A tryptophan on one of the target's strands marked this binding site, with an arginine next to it and a helix bearing methionine and leucine side chains nearby. The target was a DUF6302 family protein from Streptomyces, possibly just one domain of it, and the binder was a 70-residue helical minibinder. No experiments stand behind these structures or binding outcomes; all are predictions.

Target sequence: MTTAARTPTLLTATALPAAEAYDYDYYRARLAHPCVLEQSVAVRALRMPFLAVPAGGPRRGGYFPVHNMLIGLAVCDLLEGRPGFIQPRLRWSLDRDVCLLVEWGDAPPAEDDVARGRFYGYSDTAISKFLRSTARRPTTPSSTSPRSPAGL

Starting binder: NRSRFLTEEEQEEERDMQDFLRALRKFLGSPGATPETLIEFLEESLKKTSNEQLKKQVRIVLATVRARAQ

Structure prediction before any mutation:
Amino acid sequence: MTTAARTPTLLTATALPAAEAYDYDYYRARLAHPCVLEQSVAVRALRMPFLAVPAGGPRRGGYFPVHNMLIGLAVCDLLEGRPGFIQPRLRWSLDRDVCLLVEWGDAPPAEDDVARGRFYGYSDTAISKFLRSTARRPTTPSSTSPRSPAGL
Amino acid sequence: NRSRFLTEEEQEEERDMQDFLRALRKFLGSPGATPETLIEFLEESLKKTSNEQLKKQVRIVLATVRARAQ
Repeated sequence: MTTAARTPTLLTATALPAAEAYDYDYYRARLAHPCVLEQSVAVRALRMPFLAVPAGGPRRGGYFPVHNMLIGLAVCDLLEGRPGFIQPRLRWSLDRDVCLLVEWGDAPPAEDDVARGRFYGYSDTAISKFLRSTARRPTTPSSTSPRSPAGL
Repeated sequence: NRSRFLTEEEQEEERDMQDFLRALRKFLGSPGATPETLIEFLEESLKKTSNEQLKKQVRIVLATVRARAQ
């Protein structure tokens, strides 16, 4: 890693203090156990930092949307070894608006929004609000940040 | 592992991506990796894969590498 700056480091991801993430307050308001945020990290893959939230307590896993595979690998490497970012790996997204994501922890359930909300450790109130907004106009489970800046 | 929730086609797409990523990581760790040889690797990968979703992503990476190599 330290020598091949010409190719592997052309695309990098930067870790920043969690509070710099544009979506920090979104997670703080919606997680059932916000103490998991103590180990969270803001990731700048393009221009704006967004939060990567580790697994912990009721939160069994997480993800971070990315727009290409090189950036995805950089995010995996950035998260590797950090508490609660278990086995960071690049996956195809099931969301039509986002092709790729970095995933960690357990595998999420596929299609049940309530099960997914509980898997990610959201409060019952947050899940209920999401379901009401989705019933009016269908969106992904992460309704306040369905468009990843990494995917822009 | 997410295989229990994926269709057979989606499982194959995941395997194709993981196989490509393994090859890409191996290439990037090699002493011969340069922007020029990476472009060649990506172009060869496009010829070898029939997975349309993977081709789309390889093209994005290829365009990114070409732009950064200037």

At the start, the binder's first and third helices met around the target's Trp92 and Met69. The first also ran past the target's Leu73 and formed salt bridges with its Arg91 and Asp77. Each design below made substitutions in the parent sequence, meaning the best binder so far, and was compared with it.

## Design 1: positions 7 and 53

What Thr7Ser and Gln53Lys did, basically, was boost predicted binding. Loop position 7 had no steady target contact either way, while Lys53, on the third helix, lay against the target's Trp92 as glutamine had. Lysine can suit an aromatic ring, but the contacts did not explain the gain. Both substitutions entered the parent sequence.

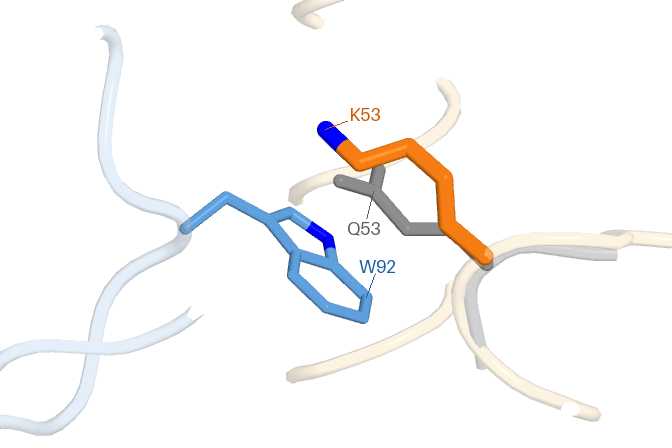
Gln53Lys beside Trp92, with the old side chain gray, the new one orange and target residues blue. In every panel, a dashed line is a polar contact in that particular model; a bond that most other predictions lack is treated as absent in the text.

## Design 2: positions 13 and 14

In the Glu13Asp and Glu14Lys variant, predicted recognition of the target was far poorer. Asp13 preserved the first helix's backbone hydrogen bond to the target's Trp92. Lys14, however, replaced a salt bridge to the target's Arg91 with a meeting of positive charges, and the binder shifted. Repulsion was the likely problem, and neither substitution was kept.

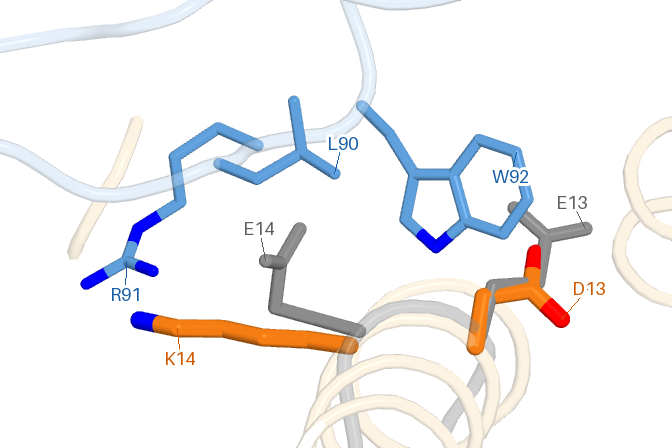
Glu14Lys and Glu13Asp near the target's Leu90, Arg91 and Trp92.

## Design 3: positions 28 and 60

Leu28Arg with Ile60Gln was flagged as probably much looser than the parent sequence, which stayed. On the first helix, Leu28 had only grazed the target's Pro8 and Leu70. Arginine reached the target's Asp77, but the binder's Arg25 lost that same partner, so the salt bridge merely changed hands. Position 60 remained marginal.

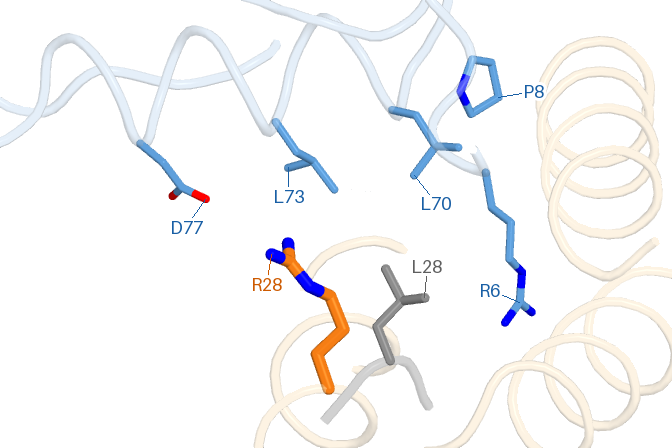
Leu28Arg with the target's Pro8, Leu70, Leu73 and Asp77.

## Design 4: positions 17 and 28

What Met17Phe and Leu28Gln did was sharply reduce predicted binding. Met17, on the first helix, had nestled among the target's Met69, Arg91, Trp92 and Leu100. Phenylalanine also reached Leu90 there, but the binder's Glu13 lost its backbone hydrogen bond, suggesting that the rigid ring crowded the strand. Gln28 made only glancing contact. Both were dropped.

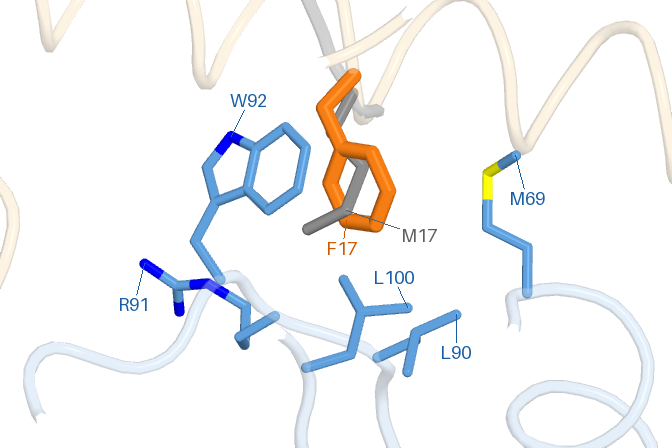
Met17Phe among the target's Met69, Leu90, Arg91, Trp92 and Leu100.

## Design 5: positions 5, 53 and 60

With Phe5Val, Lys53Trp and Ile60Thr, modelled recognition fell far below that of the parent sequence. Valine gave up the N-terminal loop's hold on the target's Pro109 and Ala110. Trp53 added contact with the target's Arg96, and Thr60 with its Asn68, but the binder moved, losing Glu13's hydrogen bond and Glu14's salt bridge. None was retained.

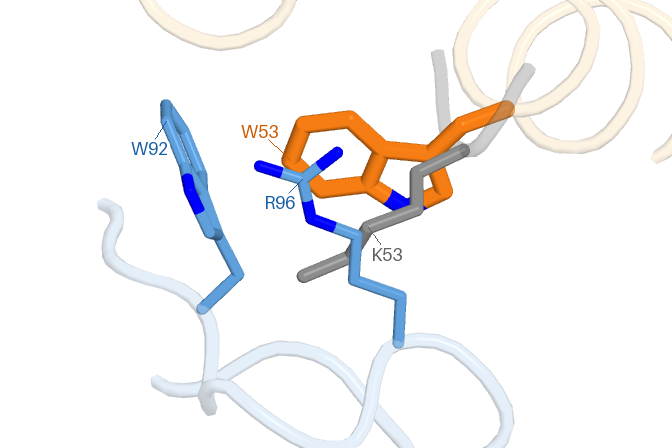
Lys53Trp beside the target's Trp92 and Arg96.

## Design 6: positions 3, 54 and 61

Ser3Arg, Leu54Phe and Val61Arg came out as probably far looser and were discarded. The complex could not be modelled reliably, so the new contacts were unknown. On the third helix, Leu54 had rested on the target's Met69 and Trp92, and Val61 on its Leu70. Extra bulk and charge plausibly fitted this oily surface badly.

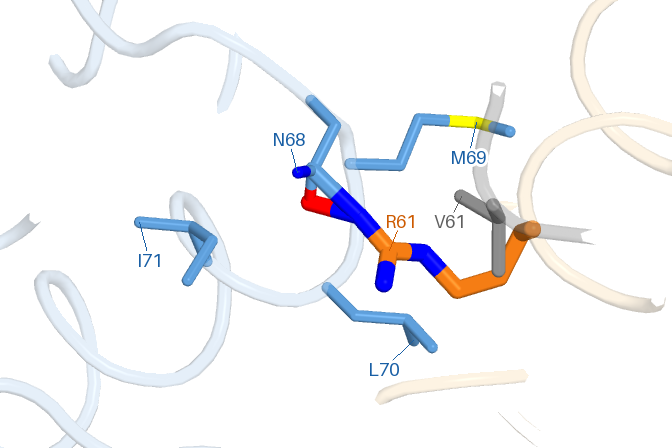
Val61Arg with the target's Asn68, Met69, Leu70 and Ile71.

## Design 7: positions 3, 5 and 17

The effect of Ser3Tyr, Phe5Trp and Met17Leu was to strengthen predicted binding. Ser3 had made no steady contact, whereas tyrosine hydrogen-bonded to the target's Arg89 and Glu103 and packed against its Arg91, Glu103 and Ala107. A ring tipped with a hydroxyl suits such charged neighbors, offering both a flat surface and a polar partner.

Trp5 covered the target's Pro109 and Ala110 as phenylalanine had. Leu17 held on to the target's Arg91 and Trp92 but released its Met69 and Leu100. The credit belonged to the trio, and all joined the parent sequence.

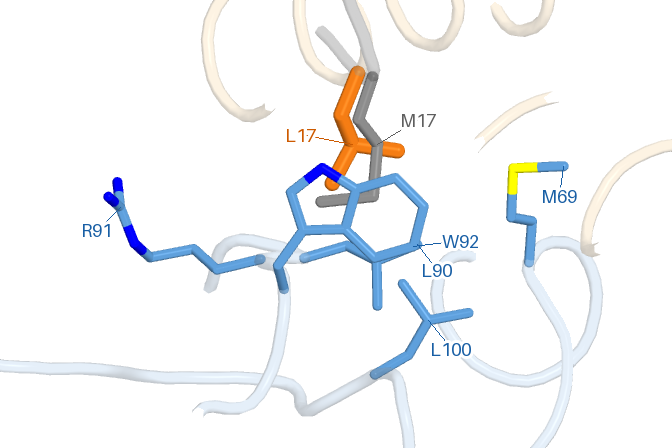
Met17Leu among the target's Met69, Leu90, Arg91, Trp92 and Leu100.

## Design 8: positions 33 and 35

In the Ala33Met and Pro35Tyr variant, predicted recognition about equalled that of the parent sequence, which stayed. Both positions had only brushed the target's N-terminal loop. Met33 now packed on the target's Pro8, while Tyr35 lay along its Arg6 to Pro8 and hydrogen-bonded to that loop's backbone. The binder's Leu28 and Leu38 lost Pro8, so gains and losses perhaps cancelled.

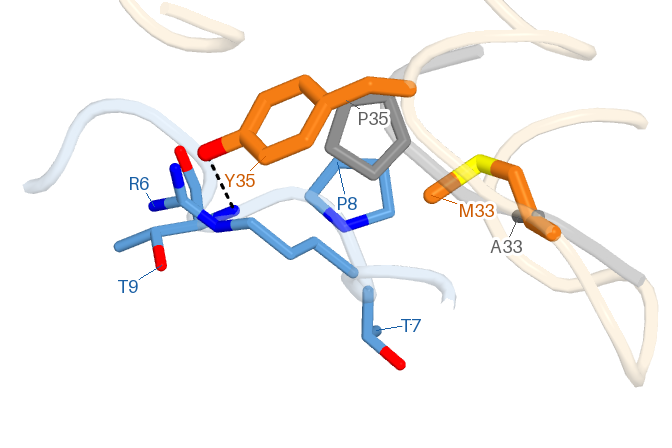
Pro35Tyr and Ala33Met along the target's Arg6, Thr7, Pro8 and Thr9.

## Design 9: positions 4, 33 and 61

Arg4Gly, Ala33Met and Val61Trp were flagged as probably looser and left behind. Position 4 stayed unengaged, and Met33 found the target's Ala5. Trp61 extended beyond valine's partners, the target's Met69 and Leu70, to its Leu73. The binder's Leu24 and Arg25 lost that leucine, and Arg25's salt bridge broke, as though the large ring had displaced the first helix.

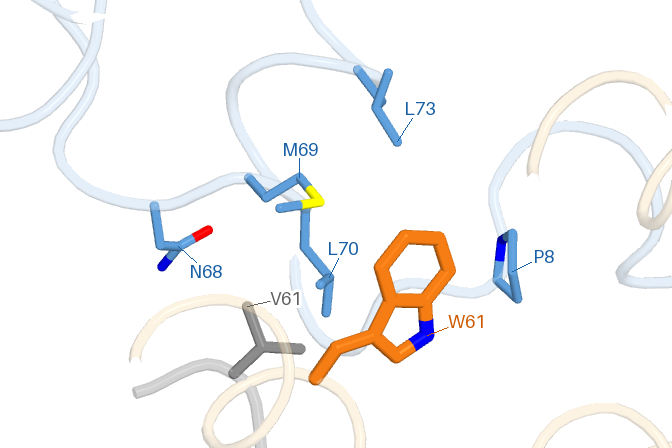
Val61Trp with the target's Met69, Leu70 and Leu73.

## Design 10: positions 2 and 5

What Arg2Pro and Trp5Phe did, basically, was leave predicted binding as it was. Proline kept contact with the target's Ala107 and removed a positive charge near its Arg89. Phe5 still touched the target's Ala110 but no longer its Pro109. Relieved repulsion may have offset reduced packing, and the parent sequence stood.

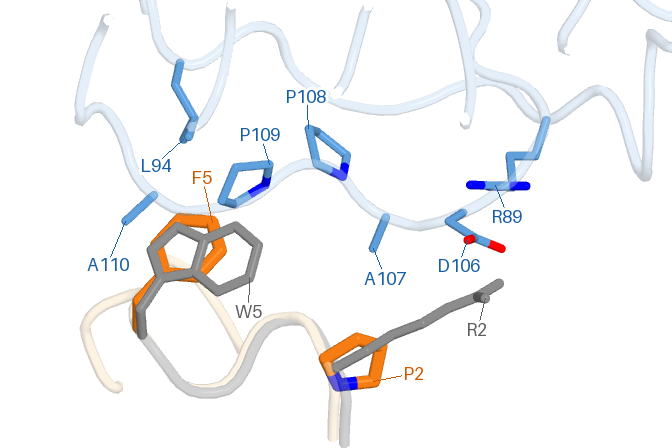
Trp5Phe and Arg2Pro near the target's Arg89, Ala107, Pro109 and Ala110.

## Design 11: positions 17 and 34

In the Leu17Val and Thr34Met variant, computed recognition was much poorer. Val17 kept the target's Trp92 but lost its Arg91, and the binder's Leu54 also came off the tryptophan. Valine is shorter than leucine and less comfortable in a helix, so it may have underfilled the site. Loop position 34 remained peripheral. Neither went forward.

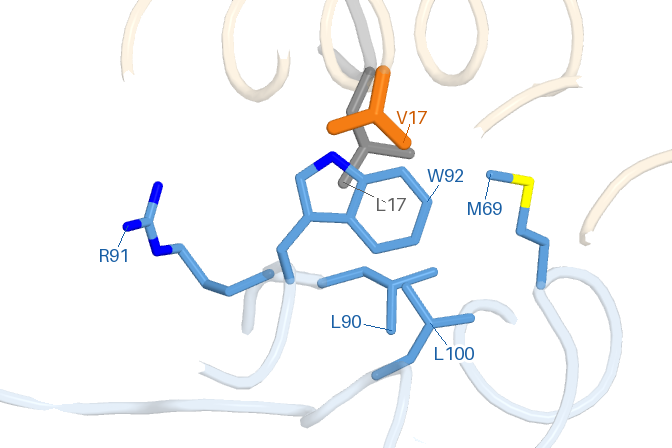
Leu17Val with the target's Met69, Arg91 and Trp92.

## Design 12: positions 18, 33 and 54

Gln18Ile, Ala33Leu and Leu54Pro registered as probably far looser and were dropped. Isoleucine's side chain could not replace the hydrogen bond from Gln18 to the backbone of the target's Leu90. Pro54 still met the target's Trp92, but proline may have strained the third helix. Leu33, like alanine, only skimmed the target's N-terminal loop.

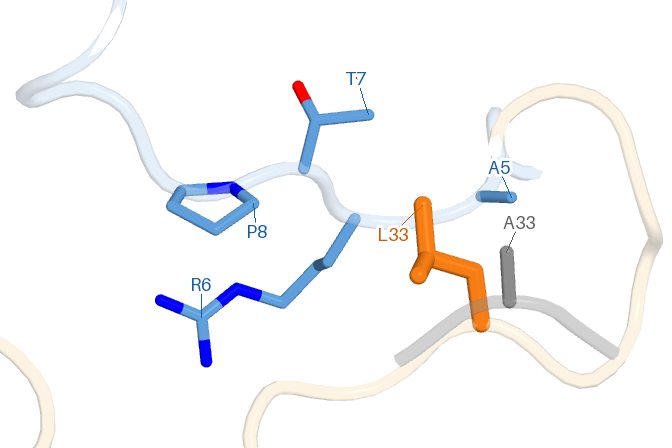
Ala33Leu near the target's Ala5, Arg6, Thr7 and Pro8.

## Design 13: positions 33, 35 and 61

Together, Ala33Met, Pro35Tyr and Val61Trp greatly reduced predicted binding and were set aside. The first two had been neutral in design 8, which pointed to the tryptophan, at least in this combination. Again it reached the target's Leu73 while the binder's Leu24 and Arg25 lost it. This time Met33 and Tyr35 made little or no contact.

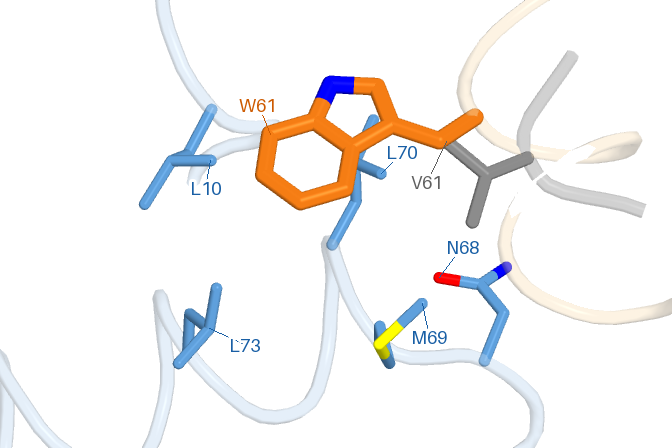
Val61Trp beside the target's Asn68, Met69, Leu70 and Leu73.

## Design 14: positions 10 and 24

With Glu10Tyr and Leu24Phe, predicted recognition was poorer than in the parent sequence. Tyr10 settled on the target's Leu94, which glutamate had only brushed, and Phe24 took over leucine's contact with its Leu73. Yet the binder shifted, perhaps to accommodate these rings on its first helix, and Tyr3 lost its hydrogen bond to the target's Arg89. Neither was adopted.

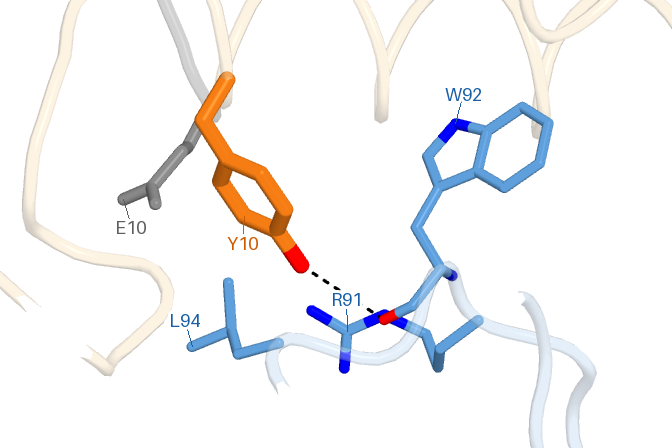
Glu10Tyr near the target's Arg91, Trp92 and Leu94.

## Design 15: positions 17 and 33

Leu17Tyr with Ala33Ser was flagged as probably much looser and discarded. Tyr17 touched more of the target than leucine had, adding Met69, Leu90 and Leu100. As with Phe17, though, the binder's Glu13 lost its backbone hydrogen bond, reinforcing the suspicion that a ring was too bulky here. Tyr3 also lost the target's Arg89, while Ser33 stayed marginal.

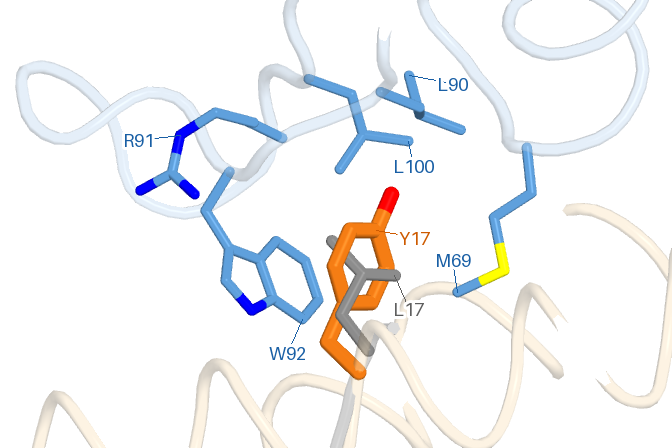
Leu17Tyr among the target's Met69, Leu90, Arg91, Trp92 and Leu100.

## Design 16: positions 28, 35 and 60

What Leu28Arg, Pro35Tyr and Ile60Ala did was weaken predicted binding. Arg28 traded the target's Pro8 for its Leu10 and Asp77, this time sparing Arg25's salt bridge. Tyr35 engaged the target's N-terminal loop, Ala60 lost isoleucine's faint contact, and the binder's Val58 left the target's Met69. The contacts offered no clear explanation, and the parent sequence remained.

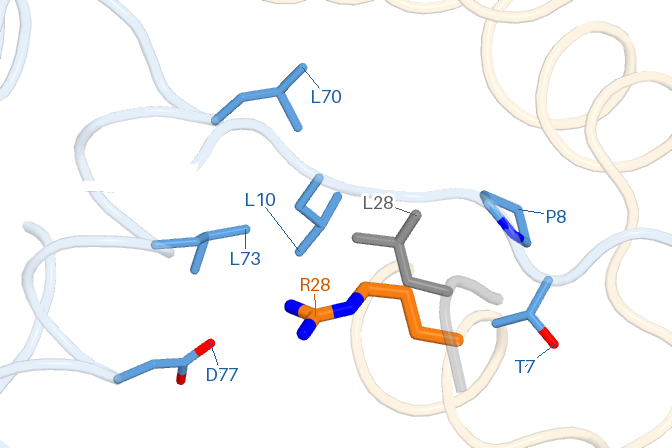
Leu28Arg with the target's Pro8, Leu10 and Asp77.

## Design 17: positions 6, 10 and 58

In the Leu6Phe, Glu10Leu and Val58Gln variant, modelled recognition was poorer. Phe6 lost the loop's contact with the target's Leu94, which Leu10 only grazed, and Tyr3's hydrogen bond to its Arg89 disappeared. On the third helix, polar Gln58 scarcely met the target's Met69, where valine had packed. Weaker hydrophobic contact probably contributed, and none was kept.

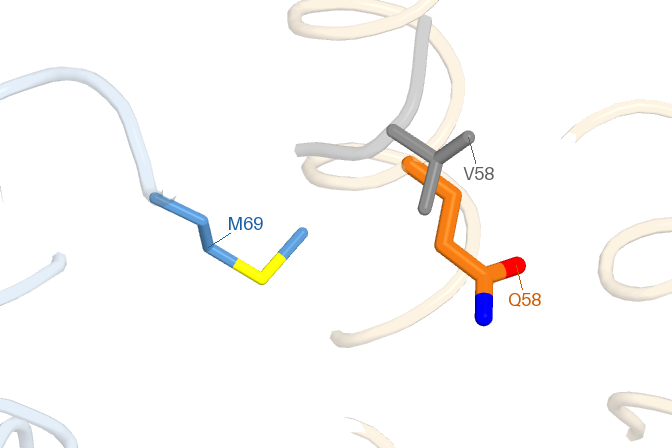
Val58Gln beside the target's Met69.

## What the target wanted

The best binder was design 7, carrying Ser3Tyr, Phe5Trp, Thr7Ser, Met17Leu and Gln53Lys. It was predicted to bind far better than the start, with a confidently modelled interface.

Final binder: NRYRWLSEEEQEEERDLQDFLRALRKFLGSPGATPETLIEFLEESLKKTSNEKLKKQVRIVLATVRARAQ

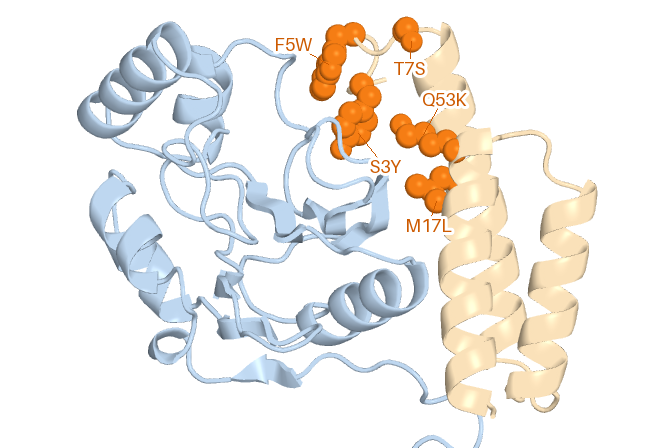
The final complex, with the target pale blue, the binder pale orange and side chains that differ from the start as orange spheres.

The predictions favored a hydrophobic core of mostly moderate side chains. The binder's Leu17, Leu54, Gln57 and the chain of Lys53 surrounded the target's Trp92, while its Phe20, Leu21, Leu24, Val58 and Val61 covered the target's Met69, Leu70 and Leu73.

Around that core, they favored an acid at binder position 14 facing the target's Arg91, an arginine at 25 facing its Asp77, and hydrogen bonds from the binder's Glu13 and Gln18 to the target's strand backbone. In the binder's N-terminal loop, they favored tyrosine at 3, an aromatic ring at 5 and leucine at 6.

Since substitutions always came in groups, individual blame remained an inference. Still, the predictions argued against positive charge at binder position 14, a ring or valine at 17, arginine or glutamine at 28, proline at 54, and tryptophan or arginine at 61. Above all, they disfavored larger side chains that gained contacts by displacing existing ones.